# Fitting a minibinder to an arginine-rich face of RecX

One arginine on a helix of the regulatory protein RecX captures the character of this site: a binder tyrosine and lysine rest against it while an aspartate pairs with its charge. More arginines lie nearby, each offering a positive tip and a hydrocarbon stem to an 87-residue helical minibinder.

Target sequence: MVIPLANLSFMAFGRQRVSRTPLDRDQLMEYALKSLGARMQSVRDLRRKLIDRAEPGPSGAEAVDWVLAKLQELRYLSDDRFAADFTRLRQENRSFGRRRVQQDLQAKGIASEVIQTTLDEAYEGVDEQALVRQHLERRRIPPPTDEKSTARVLRRLTAAGFSSKAIFAVLRSLKSGEQALDRAEADASDDLA

Starting binder: SEKKEEIKEKLKEYVEKLKKDYEEMLEEGEEISVEDAREDAEDELEYAFNQAASEAGASDLLYDDEMQEVFEELLEELKEFIKEKSQ

Predicted structure:
């Protein structure tokens, strides 16, 4: 991951990158279409890319806004579609739970209403305990046996987006260290405000 | 800038926790490939970045160029640690 920044810097070490001419509105549209063809993006992600290539200041911002509005009108750019596809990929490729995908969508600048509608549909009728078990199996996470491993597994499952209730239910069913689980559960209840 | 420092410090703390966790996993004899350990670490650090920015009320900083560089440097540090400890 450090390599991508170094690669970008390597490609742009010359003064030509720093001095390149800002893109006008038509060039911004072409750039945006090429970017969308390469990967899906939220409106906020694409806006950031366009601002970077546009003329600094109000006229550039106006051009970017025009391009984004046009792309949304033409259905090339849609946060609803982005959220649905992003959620599906995070579920399928990362085995993430609802809370993690919500966090990730918020970080992409998706509006709360879109997030809630997307997640309500994607996680409708889903057994969260089954998801926790699936995550443990796919990531080859062994049942914890002591206080250190319990804390570690709890953090990993929390970061993956599962509720404390589902996590503890699953870990207890795997006959994990019960004293460590009791202590961890008490601490989690204190944090549930 | 004050919020940037707050987020940076939380990320540094989380990186140290992840390093300790990896050492403990190795001591416990967990069989995990370097590639899987690095991927898991990246997922957790992304979570920590999002969490820290949200707690600071500054989720827009997730898009900030400086904060992105900080994240990538810390992630590379963590990935190098995992590689070195696995050898």
């Amino acid at each position: 991951m450090v390599i991508p920044l170094a690669n970008l810097s390597f490609m742009a070490f010359g003064r030509q990158r720093v001095s390149r001419t800002p893109l006008d509105r038509d060039q911004l549209m072409e750039y945006a279409l090429k970017s969308l063809g390469a990967r899906m993006q939220s409106v906020r992600d694409l806006r950031r890319k366009l601002i970077d290539r546009a003329e600094p200041g109000p006229s550039g911002a106006e051009a970017v806004d025009w391009v984004l509005a046009k792309l949304q009108e033409l259905r090339y750019l849609s946060d609803d579609r982005f959220a649905a596809d992003f959620t599906r990929l995070r579920q399928e490729n990362r085995s993430f739970g609802r809370r993690r995908v919500q966090q990730d969508l918020q970080a992409k600048g998706i509006a709360s209403e879109v997030i809630q509608t997307t997640l309500d549909e994607a996680y409708e009728g889903v057994d969260e305990q089954a998801l926790v078990r699936q995550h443990l199996e796919r990531r080859r996470i062994p049942p914890p046996t002591d206080e250190k491993s319990t804390a570690r597994v709890l953090r990993r499952l929390t970061a993956a987006g599962f509720s404390s209730k589902a996590i503890f239910a699953v870990l207890r069913s795997l006959k994990s260290g019960e004293q460590a689980l009791d202590r961890a559960e008490a601490d989690a209840s204190d944090d549930l405000a | 800038s004050e919020k940037k420092e707050e987020i940076k410090e939380k990320l540094k703390e989380y990186v140290e926790k992840l390093k300790k966790d990896y050492e403990e996993m190795l001591e416990e004899g967990e069989e995990i490939s370097v590639e899987d350990a690095r991927e898991d670490a990246e997922d957790e650090l992304e979570y920590a970045f999002n969490q820290a920015a949200s707690e600071a009320g500054a989720s827009d900083l997730l898009y900030d160029d400086e904060m992105q560089e900080v994240f990538e440097e810390l992630l590379e540090e963590l990935k190098e640690f995992i590689k070195e400890k696995s050898q």

All structures here are predicted, and each effect on binding is a model's judgment of the interface, not a measurement.

That arginine is RecX Arg155, which faces binder helix 1 together with Arg152. Helix 2 runs past the target's Arg94, Arg100, Gln103, Arg139 and Arg156, while helix 3 reaches RecX Arg44 and Arg48. Each trial mutates the incumbent, the best design so far, and its mutations carry forward only if it ranks better.

## Trial 1: D21K/E24L/E72D

With D21K/E24L/E72D, computed binding goes down sharply. In the incumbent, Asp21 forms a salt bridge with RecX Arg155 and Glu24 with RecX Arg152, while Glu72 has no regular partner. The variant cannot be placed reliably. Reversing one charge and removing another beside these arginines is a plausible cause, though the mutations are not separated.

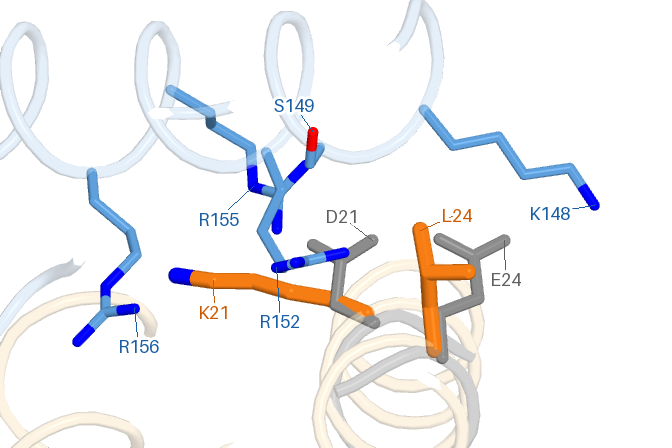
D21K/E24L, overlaid on the incumbent's pose near RecX Arg152 and Arg155, with old side chains gray, new ones orange and target residues blue. Throughout, dashed lines are the polar contacts of just the one model drawn; the text counts only contacts that most of the models share.

## Trial 2: E72T

E72T ranks about the same, so the incumbent stays. Neither glutamate nor threonine at this helix 4 position touches RecX consistently, which probably explains the indifference.

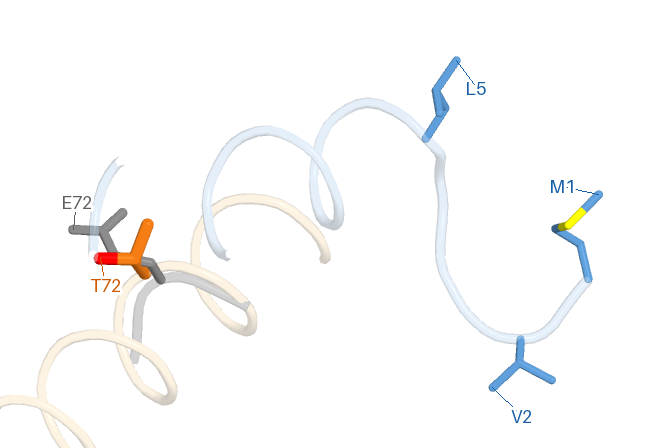
E72T with RecX Met1, Val2 and Leu5.

## Trial 3: D21E/E46D/N50A

The D21E/E46D/N50A variant ranks far worse. It lengthens the acid paired with RecX Arg155, shortens the one paired with Arg100, and removes the amide that hydrogen-bonds to the target's Asp104. Net charge is unchanged, so side-chain reach or hydrogen bonding may matter, but there is no dependable pose from which to tell.

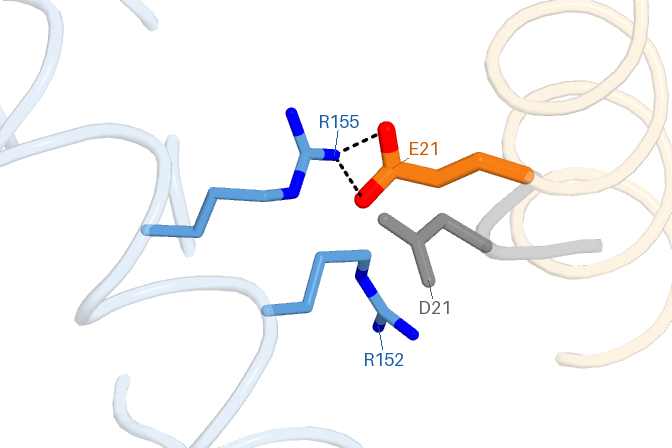
D21E beside RecX Arg152 and Arg155.

## Trial 4: I32P/D36E/E46A/N50A

Computed binding goes down with I32P/D36E/E46A/N50A. On helix 2, position 36 loses its salt bridge to RecX Arg140 and position 46 its bridge to Arg100. Binder Ala50 still meets the target's Gln103 but cannot hydrogen-bond to Asp104, and loop position 32 stays off the interface. The binder shifts and finds other salt bridges, which apparently fail to compensate.

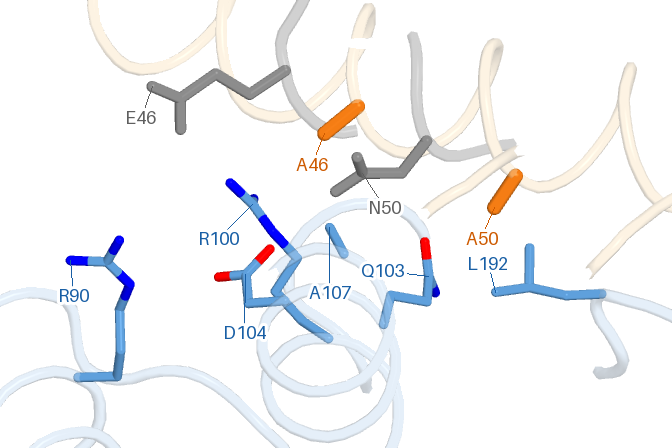
N50A and E46A near RecX Arg100, Gln103 and Asp104.

## Trial 5: E28K/E44D/E76L/K79F

E28K/E44D/E76L/K79F leaves computed binding essentially level and is not kept. In a shifted pose, binder Lys28 pairs with RecX Asp146, relieving a like-charge encounter but giving up the bridge to Arg152. Binder Asp44 bridges to RecX Arg156 where glutamate bridged to Arg155. On helix 4, Leu76 touches the target's Leu5 and Phe79 finds no partner. Gains and losses may cancel.

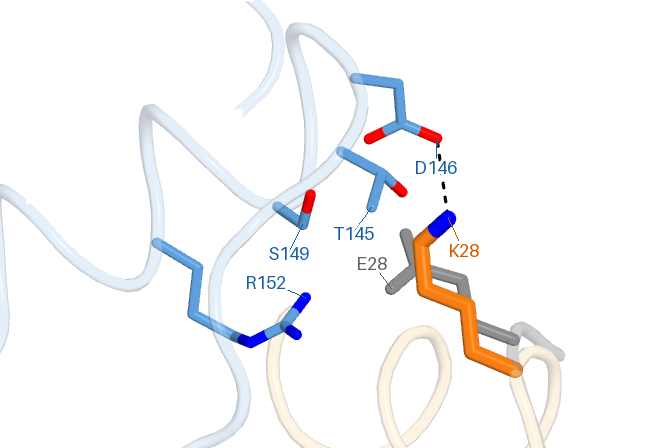
E28K with RecX Asp146 and Arg152.

## Trial 6: E46G/N50H/A56S

E46G/N50H/A56S ranks far worse. Binder Gly46 gives up the salt bridge to RecX Arg100, and His50 lies against the target's Gln103 and Ala107 without the bond to Asp104. Position 56 stays out of contact. The binder moves, losing bridges from its Glu24 and Asp36 as well. Glycine's flexibility may also weaken helix 2.

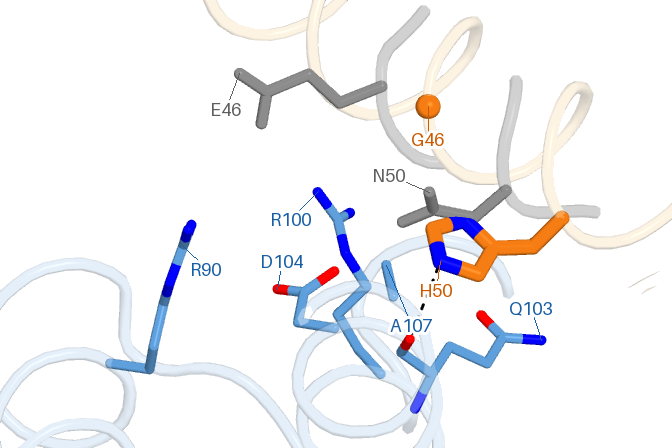
N50H and E46G near RecX Arg100, Gln103 and Ala107.

## Trial 7: D21N

D21N alone sends computed binding down steeply. Binder Asn21 still rests on RecX Arg152, but the salt bridge to Arg155 becomes a hydrogen bond, and the pose shifts. Asparagine is nearly the same shape as aspartate, so the negative charge is probably what counts. New salt bridges on helix 2 do not rescue the design.

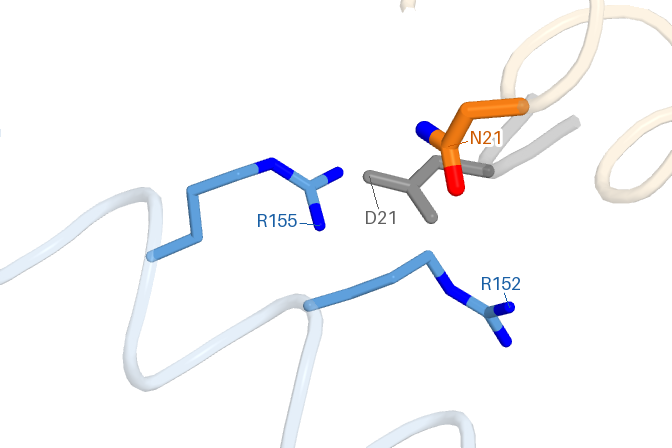
D21N beside RecX Arg152 and Arg155.

## Trial 8: E44L

E44L ranks better and becomes the incumbent. On helix 2, Glu44 bridged to RecX Arg155 and lay against Arg156; leucine keeps only the contact with Arg156. A nonpolar side chain can cover an arginine's stem without the cost of stripping water from a carboxylate, and here that may be worth more than the salt bridge.

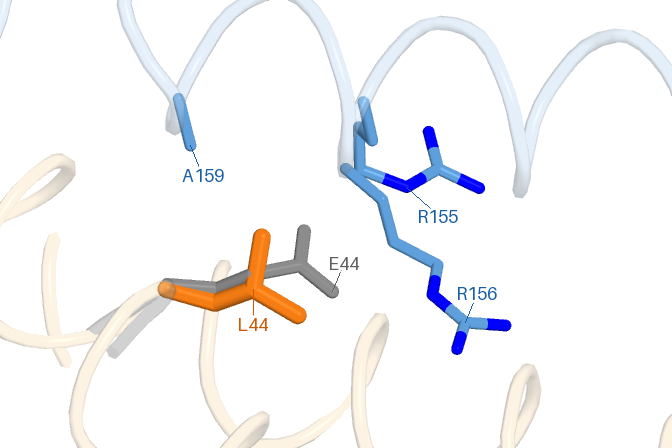
E44L among RecX Arg155, Arg156 and Ala159.

## Trial 9: E46R

Computed binding goes down a long way with E46R. The binder's salt bridge to RecX Arg100 gives way to neighbouring positive charges, and the more distant contact between binder Tyr14 and RecX Arg155 also disappears. Repulsion plus the lost bridge is the likely explanation, consistent with the earlier losses in variants that altered Glu46.

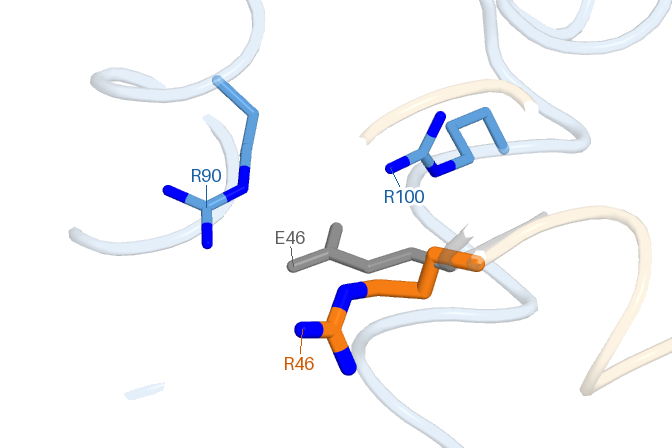
E46R with RecX Arg90 and Arg100.

## Trial 10: K17Y/E24Q/D43W

K17Y/E24Q/D43W ranks far worse, and its position on RecX is uncertain. In the incumbent, Asp43 bridges to the target's Arg94 and Arg139 and sits against Phe96. A bulky, neutral tryptophan probably suits that spot poorly. However, the variant also removes the Glu24 charge facing RecX Arg152 and replaces Lys17 beside Arg155, so the blame cannot be assigned.

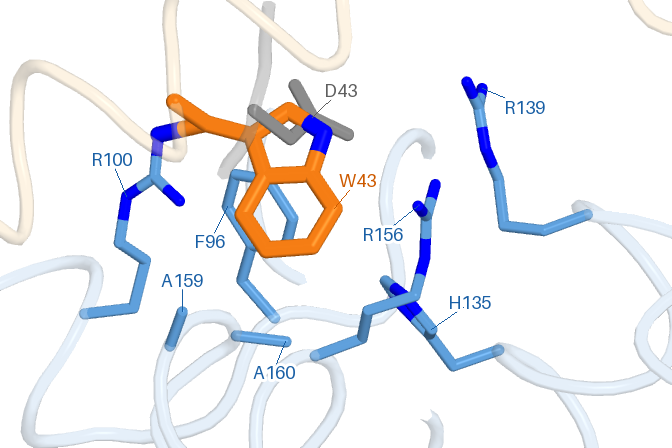
D43W with RecX Phe96, Arg100 and Arg139.

## Trial 11: K17S/D21E/Y47F/N50A

With K17S/D21E/Y47F/N50A, the design ranks worse. Binder Ser17 no longer reaches RecX Arg155, yet Glu21, Phe47 and Ala50 all keep their predecessors' partners. Elsewhere, binder Glu24 switches from RecX Arg152 to Lys148, and binder Glu30 leaves the target's Pro142. These contacts point to no single cause.

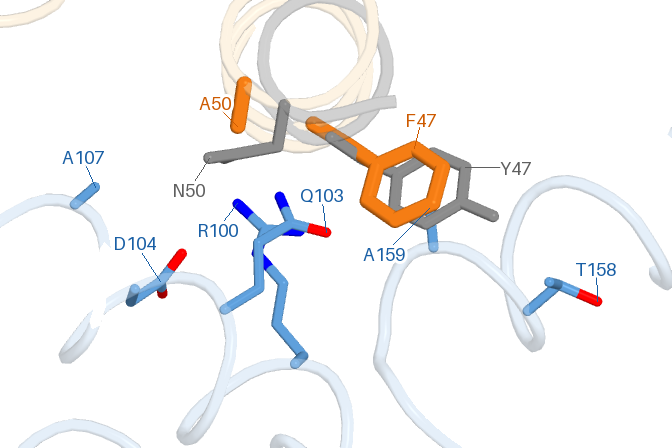
Y47F and N50A near RecX Gln103 and Ala159.

## Trial 12: D21N/E28I/Y47L

D21N/E28I/Y47L brings computed binding down sharply. The binder adopts a different pose: positions 21 and 28 lose their bridges to RecX Arg155 and Arg152, and Leu47 meets the target's Arg139 where tyrosine met Gln103 and Ala159. D21N was very costly by itself, so this says little about the other mutations.

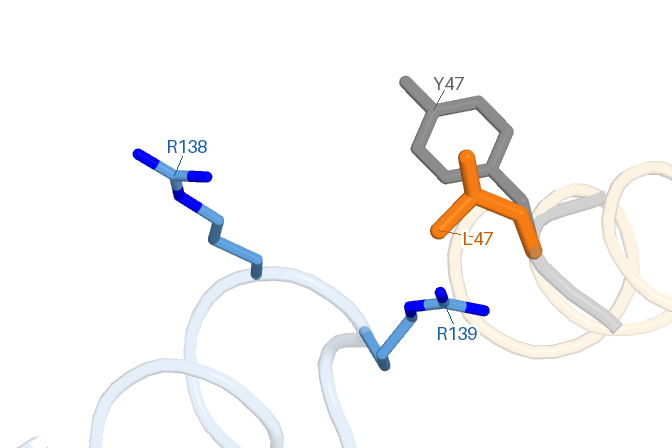
Y47L near RecX Arg138 and Arg139, with the old binder overlaid on the new pose.

## Trial 13: Y47S

On its own, Y47S ranks far worse. Tyr47 on helix 2 spans RecX Gln103 and Ala159, whereas serine reaches only Ala159. The binder's Tyr14 and Glu30 lose their packing too. Serine offers a hydroxyl but no ring, suggesting that this position needs bulk to fill the space against the target.

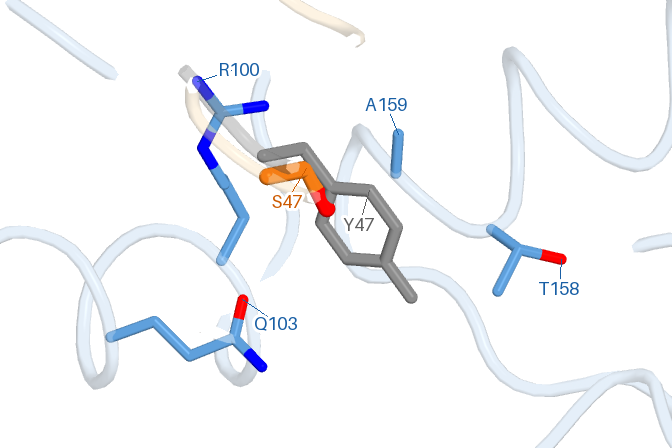
Y47S with RecX Gln103, Thr158 and Ala159.

## Trial 14: K17S/L44E/N50A/V70A

Computed binding goes down heavily with K17S/L44E/N50A/V70A. Binder Glu44 regains its bridge to RecX Arg155 but loses leucine's contact with Arg156, and Ser17 falls short of the target. Ala50 still touches RecX Gln103, while position 70 remains off the interface. Undoing E44L probably contributes, though it need not account for the whole drop.

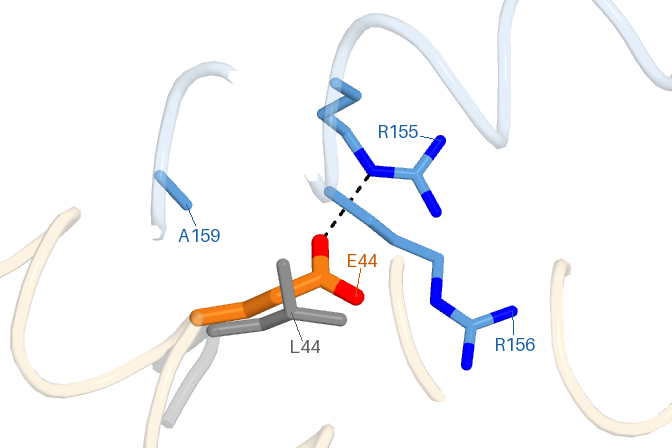
L44E among RecX Arg155, Arg156 and Ala159.

## Trial 15: E42Q/N50M/Q68K

E42Q/N50M/Q68K ranks better, and all three mutations join Leu44 in the incumbent. Binder Asn50 had been touching only RecX Gln103; the longer, nonpolar methionine also lies along Arg100. Binder Gln42 has no consistent partner, and Lys68 brings a positive charge near RecX Arg48. The added packing is the most plausible benefit, but no variant isolates it.

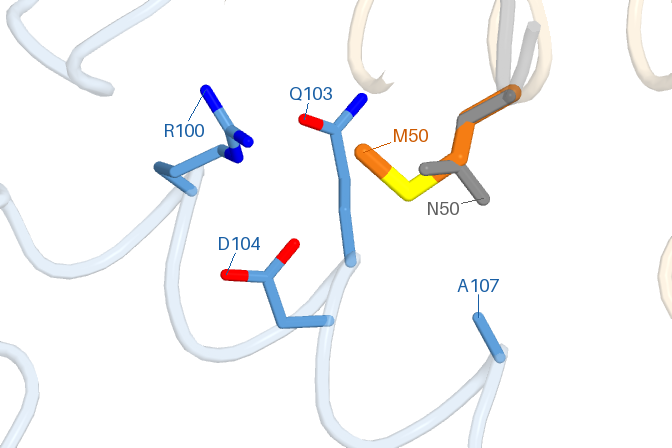
N50M near RecX Arg100 and Gln103.

## Trial 16: E24D/D40E/Y63Q/E72Q

Computed binding goes up with E24D/D40E/Y63Q/E72Q, and the whole set carries forward. Binder Asp24 pairs with RecX Lys148 instead of Arg152. Glu40 keeps the bridges to the target's Arg139 and Arg156 and now also leans on Arg156, as does binder Met25. On helix 3, Gln63 gives up tyrosine's contacts with RecX Arg44 and hydrogen-bonds to Arg48 and the Ala107 backbone. Position 72 stays clear. Closer packing around Arg156 may help, but the credit belongs to the group.

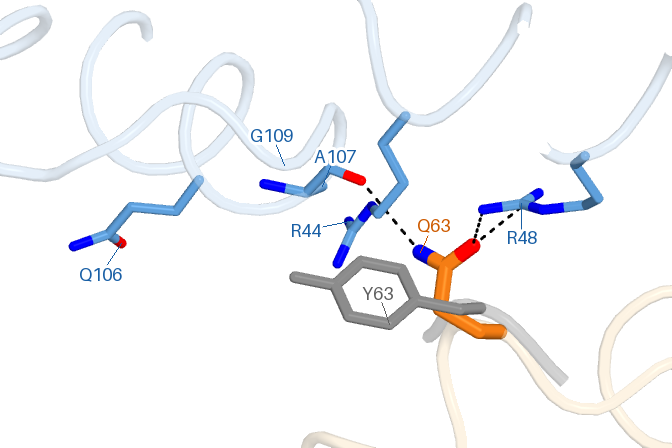
Y63Q with RecX Arg44, Arg48 and Ala107.

## Trial 17: D21E/E40D/Q42E/K68D

The D21E/E40D/Q42E/K68D variant ranks worse. Binder Glu21 keeps the existing contacts, Glu42 grazes RecX Arg94, and Asp68 removes the like charge near RecX Arg48. Asp40 retains its bridges, but both it and binder Met25 stop packing against the target's Arg156. Other packing is lost even as new salt bridges appear, suggesting that extra negative charge cannot replace close fit.

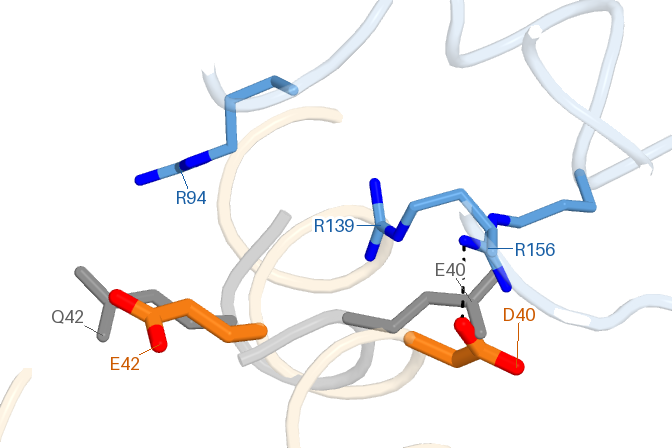
E40D and Q42E with RecX Arg94, Arg139 and Arg156.

## Trial 18: K17L/E31K/L44E/K68Y

K17L/E31K/L44E/K68Y takes computed binding down. Binder Leu17 still rests on RecX Arg155, while Lys31 and Tyr68 make no lasting contact. Glu44 bridges to the target's Arg155 and Arg156, but binder Glu30 loses its hold on Arg156 and Pro142. The result agrees with a preference for leucine at position 44, although the other mutations may contribute.

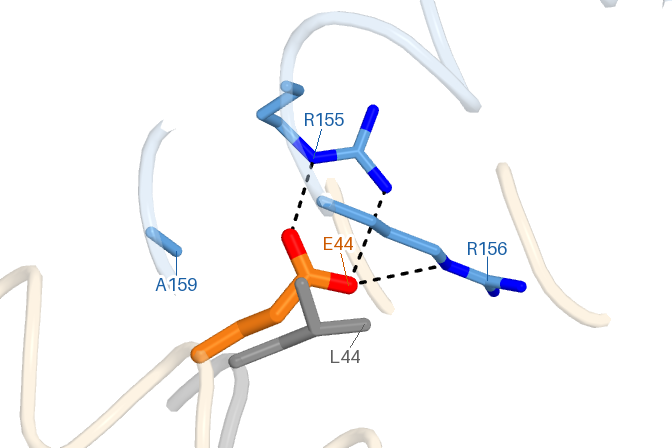
L44E beside RecX Arg155, Arg156 and Ala159.

## The best design and what RecX wants

The best design is the one from trial 16, carrying E24D/D40E/E42Q/L44 together with the changes at positions 50, 63, 68 and 72; in full, it differs from the start by E24D/D40E/E42Q/E44L/N50M/Y63Q/Q68K/E72Q. It ranks far better than the starting binder, and its interface is predicted with confidence.

Final binder: SEKKEEIKEKLKEYVEKLKKDYEDMLEEGEEISVEDAREEAQDLLEYAFMQAASEAGASDLLQDDEMKEVFQELLEELKEFIKEKSQ

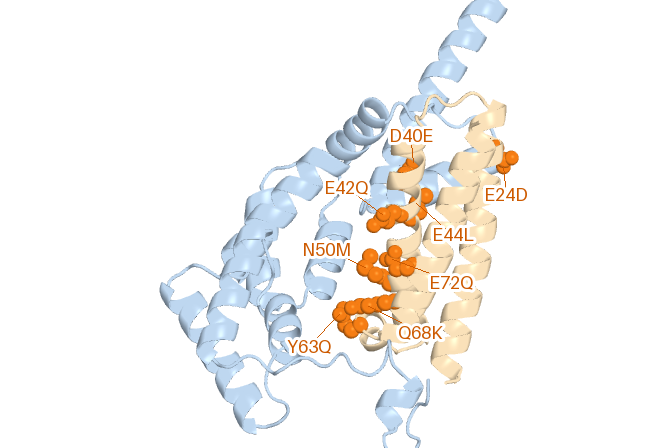
The final complex, with RecX pale blue, the binder pale orange and side chains that differ from the start as orange spheres.

The predictions favor well-placed acids on binder helices 1 and 2. Single mutations support Asp21 facing RecX Arg155 and Glu46 facing RecX Arg100. The binder's Asp24, Glu28, Glu30, Glu39, Glu40 and Asp43 extend this network to the target's Lys148, Arg152, Arg156, Arg139 and Arg94, though their separate contributions are untested.

Among those acids, the predictions favor side chains that pack: a large ring at binder position 47 across RecX Gln103 and Ala159, and leucine at 44 against RecX Arg156. Binder Met50 and Gln63 are supported only as members of winning groups. The changes to avoid are neutralizing Asp21, placing a positive charge at 46, shrinking Tyr47 to a small residue, and trading nonpolar packing for another salt bridge merely because an arginine is near.